Reshaping a minibinder against Vibrio prepilin peptidase

Our target is prepilin peptidase from Vibrio, possibly a single domain of it: MVNKLSALSQTLKIQAQTFDQNNPPRSKMAFDDWVFNHSHRALTPYFSEIEHNIAELARCVDLQQVEEVEYLGEIVENQLSAVIKLLHNPVALYQAKPTTTLYDELHQLKVWEARLTALVSTKRQEFHRFGRTPHAESALLATEQRLMRCQRAIEQLKKKLPQREENREQQHDAKDDEYEQ

Our starting minibinder is: MSRNLSPRGRRQRRIERRLRDLIGLLEIAGEATPVFEALSQGDDSDEEMIAQRDVWEQTQEWRREKAAA

Here is the predicted structure of the unmutated complex.
């Protein structure tokens, strides 16, 4: 199953390479901060993180680390979904506006926060119970960093909600927007 | 043989479910037709929102169906 996942991911990478050949580099991509750790001006370089996470996922599958597999799987799923969204609907790139589905994104991030919190607890217990191995320490630190990035993304979305909803309501009342500027 | 009682069997089923979810996402994406929203007749303030929401809703529906399977 992991070999099929890798093969399909490489097929998606070829589509990303074709996209980059037909589209100029951008000053920033329209991905949220928590999806990828690094920012790039083209789509293909994002596959370095995806391929790394799939390789780590494969290692966790061999080790039967089910919580890691579930967590890394969700990370890879979100990374793949973000790339797929862009490839199948590039309008979001050209219009470069914050998404109006902020409530849906907030809901997803809260689900992630709950899962990451549980995973940090598990990794912390494993780190203390089974010794302080470099692998267990690295797994704990990586999970803690992902939780912090998720929490930061939640706080950034919360800051946008009142302002965007007011602007959207005024845009739906559209004929008075210039009065409120 | 009882998969529900073995801790190793339960972990293996969870792992396989996660891998099927990822494979399914990529297979659905290979079958999906690109959505072109550039000339939507919606409210001007909502045109970008509709395009992004459609892709996000398709992703959420796919995740929901896989969770139910």
């Amino acid at each position: 199953m992991v070999n099929k996942l890798s093969a399909l991911s490489q097929t998606l990478k070829i589509q990303a390479q074709t996209f980059d050949q037909n589209n100029p580099p951008r000053s920033k991509m329209a991905f949220d901060d928590w999806v990828f750790n690094h920012s790039h001006r083209a789509l293909t370089p994002y596959f370095s993180e995806i391929e790394h996470n799939i390789a780590e996922l494969a290692r966790c599958v061999d080790l039967q680390q089910v919580e890691e597999v579930e967590y890394l799987g969700e990370i890879v799923e979100n990374q793949l979904s973000a790339v797929i969204k862009l490839l199948h609907n590039p309008v979001a790139l050209y219009q470069a506006k914050p998404t109006t589905t902020l409530y849906d994104e907030l809901h997803q991030l809260k689900v992630w926060e709950a899962r990451l919190t549980a995973l940090v607890s598990t990794k912390r217990q494993e780190f203390h119970r089974f010794g302080r191995t470099p692998h267990a320490e690295s797994a704990l630190l990586a999970t803690e960093q992902r939780l912090m990035r998720c929490q930061r993304a939640i706080e950034q979305l919360k800051k946008k909600l009142p302002q965007r909803e007011e602007n959207r309501e005024q845009q739906h009342d559209a004929k008075d927007d210039e009065y409120e500027q | 043989m009882s998969r529900n009682l073995s801790p190793r069997g339960r972990r293996q089923r969870r792992i396989e479910r996660r891998l099927r979810d990822l494979i399914g996402l990529l297979e659905i994406a290979g079958e999906a037709t690109p959505v072109f929203e550039a000339l939507s007749q919606g409210d001007d303030s909502d045109e970008e929102m509709i395009a992004q929401r459609d892709v996000w809703e398709q992703t959420q529906e796919w995740r929901r169906e896989k969770a139910a399977a």

Let's begin with the site. The binder's first helix lies along the target's helices, setting I15, L19, L22, I23 and L26 against a largely hydrophobic strip that includes target L5, L8, V61, V66 and L80. Along the edges, binder R14, R18 and E27 form salt bridges with target E70, E77 and K4, respectively.

Every structure and binding effect here is computed, not measured. At each step we compare a variant with the best design so far, the incumbent.

Step 1. R53->F is probably a neutral change. In the binder's second helix, the arginine has no steady partner. The pose shifts, the phenylalanine meets target W112, R146, R149 and C150, and binder D44 and D46 pair with target R115. These contacts bring no clear predicted gain, so the incumbent stays.

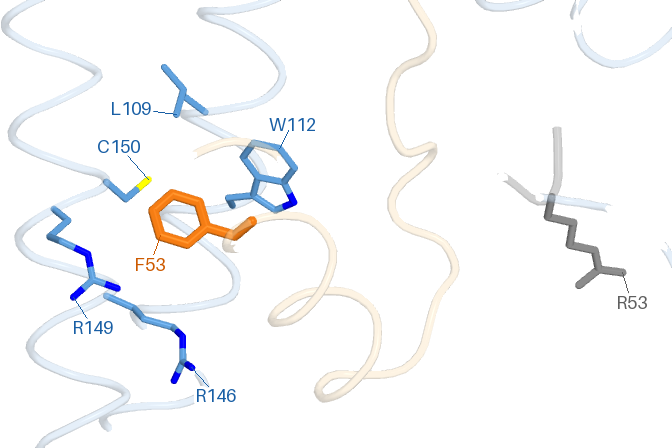
R53->F, with the old side chain gray, the new one orange, and target L109, W112, R146, R149 and C150 blue. These views use one predicted model apiece and draw its polar contacts as dashes; the description keeps to bonds found in a majority of the models.

Step 2. G30->I appears inconsequential for predicted binding. Where the first-helix glycine has no lasting contact, isoleucine reaches target L8 and T11. The pose also moves, which may offset the added packing. We keep the starting design.

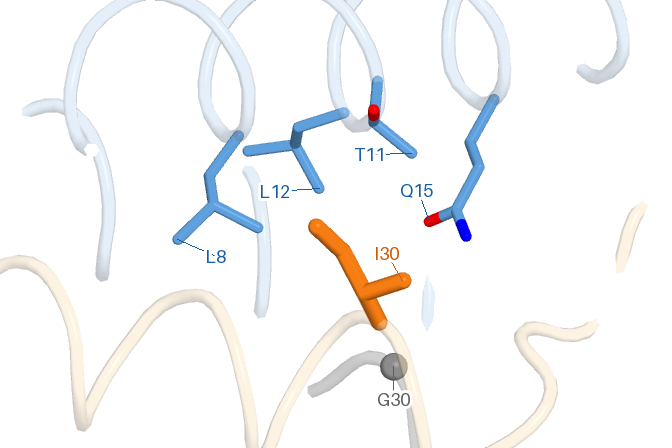
G30->I beside target L8, T11, L12 and Q15.

Step 3. The predicted effect of R18->E with L26->M is a large reduction in binding. The variant cannot be placed reliably, so we reason from the old contacts: binder R18 pairs with target E77, and L26 nestles among target L8, S9, L12 and L80. A glutamate facing target E70 and E77 could be repelled, though we cannot separate its effect from the methionine's. Neither is kept.

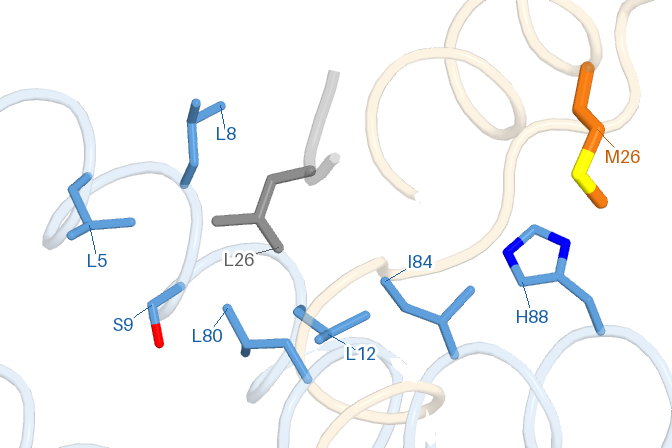
L26->M among target L5, L8, L12 and L80.

Step 4. With R14->Y and R53->N in place, the binder is expected to bind far worse, and we drop both. No dependable pose emerges. Tyrosine cannot reproduce the salt bridge from binder R14 to target E70, while R53 has no steady contact to lose. That makes position 14 the likelier culprit, without proving it.

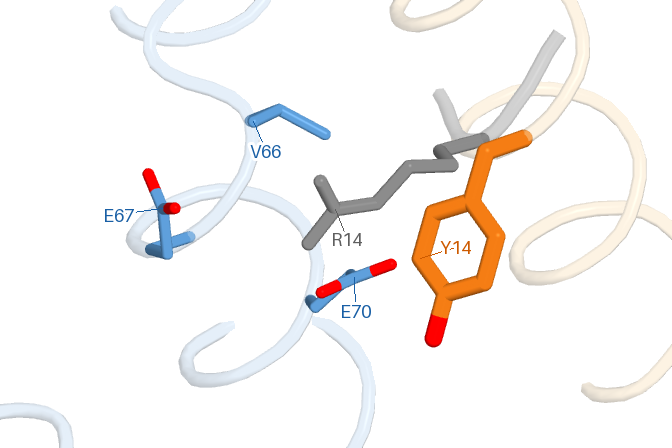
R14->Y near target V66, E67 and E70.

Step 5. The R17->K variant is predicted to bind about as strongly as the incumbent. This first-helix arginine only grazes target E70, and lysine keeps the charge without finding a partner. The pose shifts and binder R63 meets target Y94, but the incumbent stands.

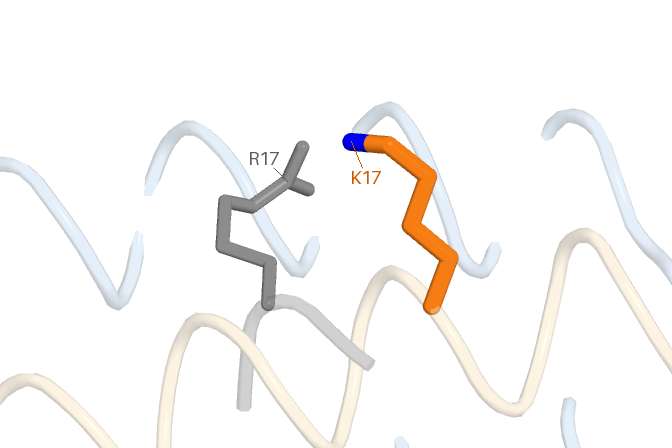
R17->K, with no target residue close enough to draw.

Step 6. Following L26->G and V35->A, the modelled complex is far less stable, with no trustworthy pose. Glycine removes the side chain facing target L8 and L12 and may loosen the first helix. Binder V35 only brushes target H88 and N89, although its replacement could contribute. We discard the pair.

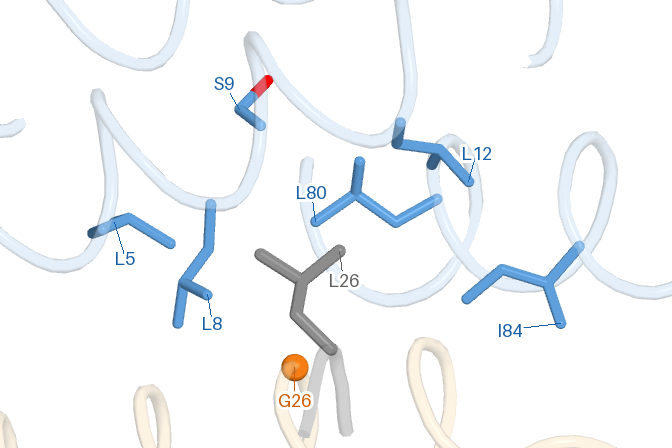
L26->G among target L5, L8, L12 and L80.

Step 7. E27->R with E48->L probably leaves binding unchanged. Position 27 trades its salt bridge with target K4 for a like-charge encounter, while position 48, in the second helix, stays out of contact. In the shifted pose, binder F36, S40 and Q52 reach target Q15, N22 and H88, perhaps compensating. Neither substitution goes forward.

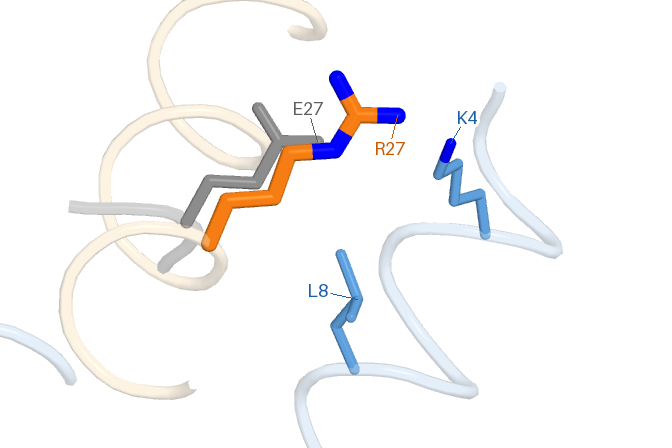
E27->R next to target K4 and L8.

Step 8. L26->A with S40->A appears beneficial to predicted binding, and we have a new incumbent. Of the leucine's partners, A26 retains only target L8; A40 just brushes target N22, where serine had no steady contact. The binder resettles, with L19 reaching target L57 and the A29 backbone hydrogen-bonding to target Q15. Alanine may allow a different fit while supporting the helix better than glycine, but every substitution at position 26 comes with another, so the credit is uncertain.

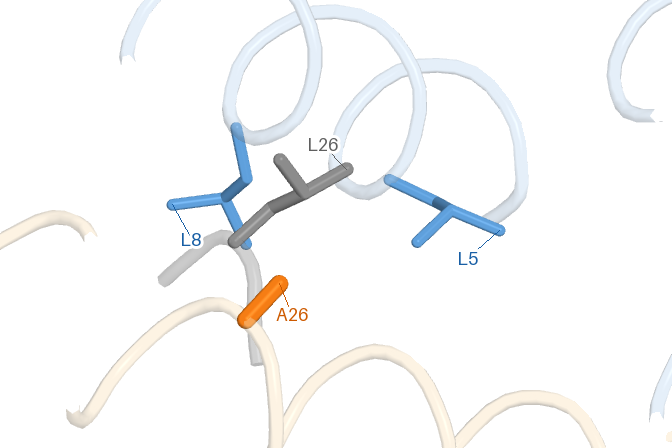
L26->A facing target L5 and L8.

Step 9. The computed effect of G30->I with R53->F is an improvement, and both are carried forward. I30 turns glycine's glancing contacts into packing against target L8, T11 and L12. In the incumbent, binder R53 is now engaged, pairing with target E105 and hydrogen-bonding to H88 and N89. Phenylalanine gives up those bonds and lies against target W112, R146 and C150 as the pose moves. Remember that each substitution looks neutral alone on the starting design: the gain may need both together, the new alanines, or all of them.

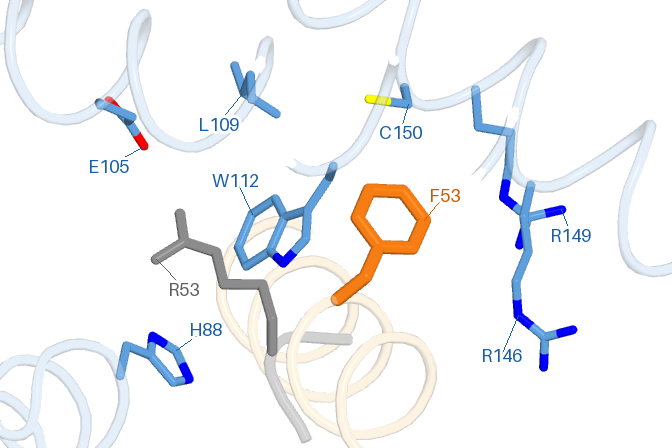
R53->F with target H88, E105, W112, R146 and C150.

Step 10. With L22->A in place, the binder is expected to bind about the same. This first-helix leucine touches target L5, G73, V76 and E77, whereas alanine keeps only L5. Its neighbours exchange contacts, which may absorb the loss. We retain leucine.

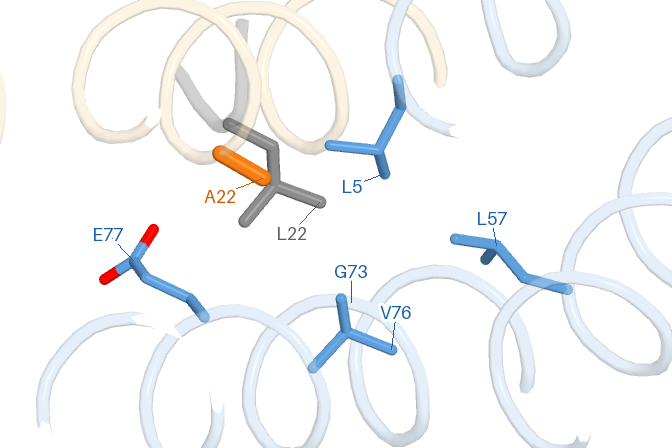
L22->A among target L5, L57, G73, V76 and E77.

Step 11. The variant with F36->S and Q52->H is predicted to bind far less strongly, and we set it aside. Binder F36, in the first helix, covers target F19, L87, P90 and L93; serine reaches only L87. In the second helix, histidine rests against target H88 and W112 but loses glutamine's hydrogen bonds to both. Either loss could matter.

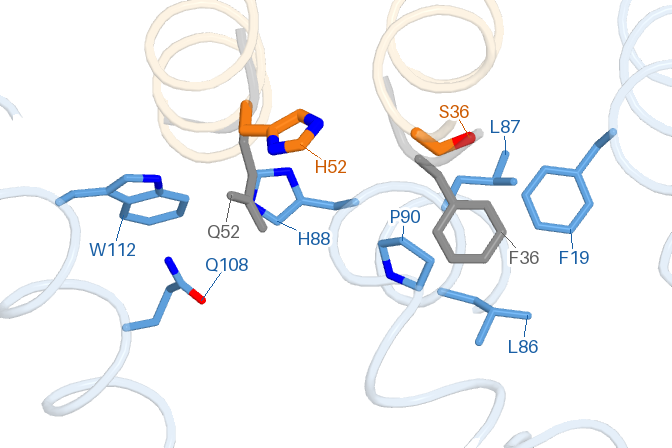
F36->S and Q52->H with target F19, L87, H88, P90 and W112.

Step 12. Following E48->V, the modelled complex is more stable, and valine joins the incumbent. Neither side chain has a steady hold on the target, and binder D44 even loses its salt bridge to target R115. The contacts do not explain this gain.

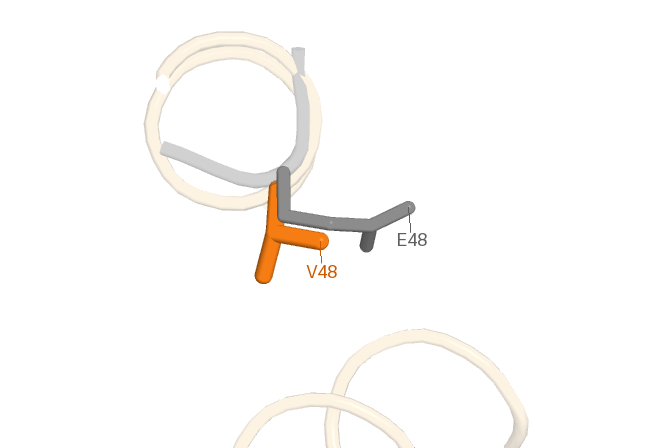
E48->V, with no target residue close enough to draw.

Step 13. P34->R probably makes a better binder, and we keep it. Both residues merely skim target Q15, while nearby binder F36 exchanges target L86 for N89. Removing a proline may relieve strain in the first helix, a likelier explanation than any direct grip by arginine.

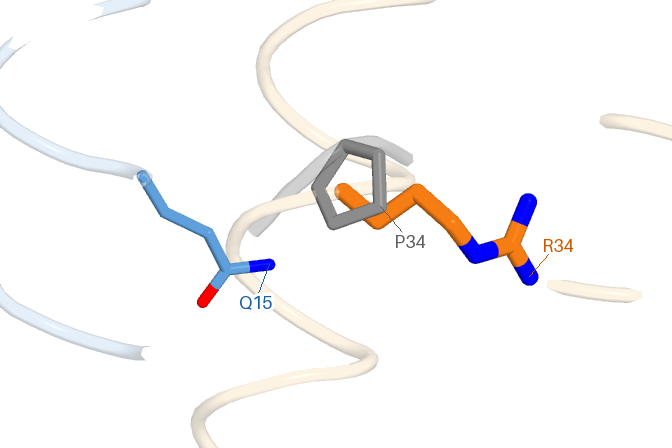
P34->R near target Q15.

Step 14. F36->S with Q41->R appears to make little difference to predicted binding, so the incumbent stays. Serine again gives up most of the ring's packing, but now hydrogen-bonds to the backbone of target L87. Position 41, in the first helix, loses faint contacts with target N22 and N23. This casts suspicion on Q52->H in step 11, though the background and accompanying substitution both differ.

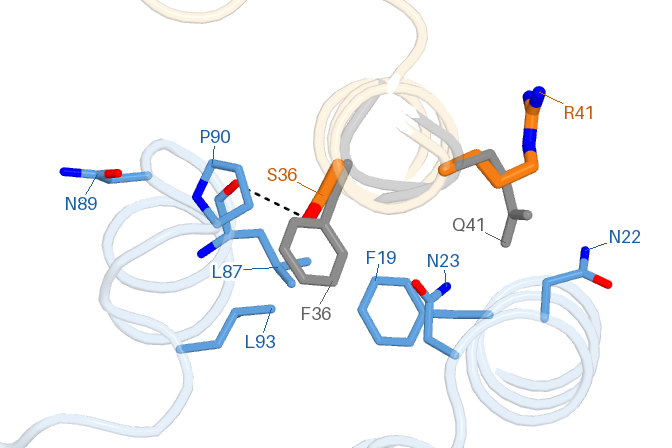
F36->S and Q41->R with target F19, N22, N23, L87 and P90.

Step 15. The predicted effect of F36->I with E37->G is neutral, and neither is adopted. Isoleucine keeps target F19 and L87 and adds L86, but loses N89, P90 and L93. Glycine gives up glutamate's hydrogen bond to target N22 and most of its contact with F19. Binder Q52 also loses its hydrogen bonds, so these alone seem unlikely to explain step 11. New packing by binder V35 and A40 may compensate.

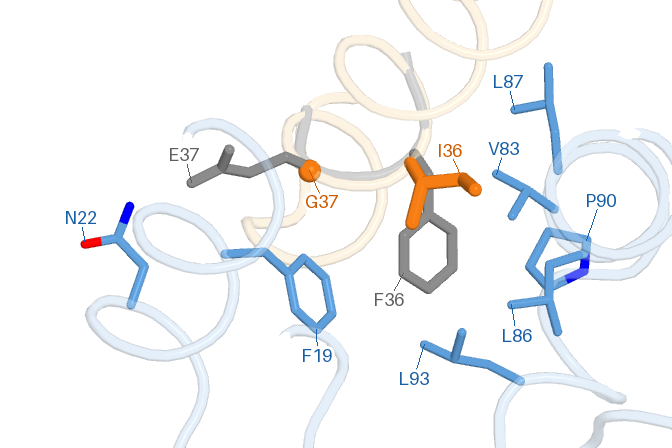
F36->I and E37->G with target F19, N22, L86, L87 and P90.

Our best design is therefore the one from step 13, carrying L26->A, G30->I, P34->R, S40->A, E48->V and R53->F. It is predicted to bind far better than the start, with a confidently modelled interface: MSRNLSPRGRRQRRIERRLRDLIGLAEIAIEATRVFEALAQGDDSDEVMIAQFDVWEQTQEWRREKAAA

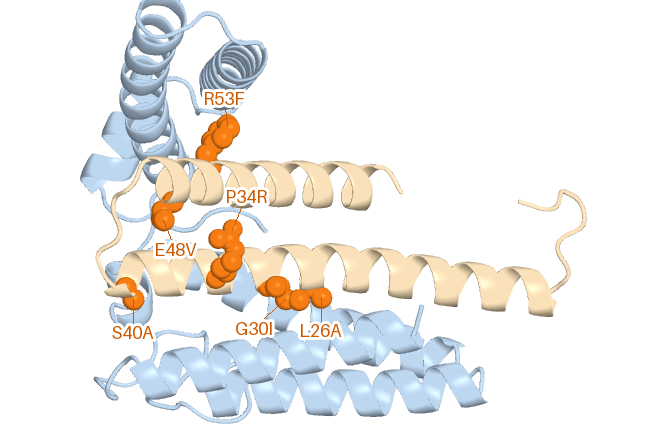
The final complex, with the target pale blue, the binder pale orange, and side chains that differ from the start as orange spheres.

So what does this target want? The predictions favor a first helix with a hydrophobic face: binder I15, L19, I23 and L25, then a small alanine at 26 and a larger isoleucine at 30. Beside that face, they favor positive R14 and R18 against the target's glutamates. In the second helix, nonpolar M49, F53 and W56 gather around target W112, while acidic D46, D54 and E57 pair with target R115, R146 and R149. Many of these contacts are modelled without being tested by substitution.

The predictions also favor valine over glutamate at binder position 48 and arginine over proline at 34, despite little direct contact, and they tolerate smaller residues at 22 and sometimes 36. They argue against an acid at 18, losing the charge at 14, glycine at 26, and serine at 36 together with histidine at 52, though each warning comes from paired substitutions.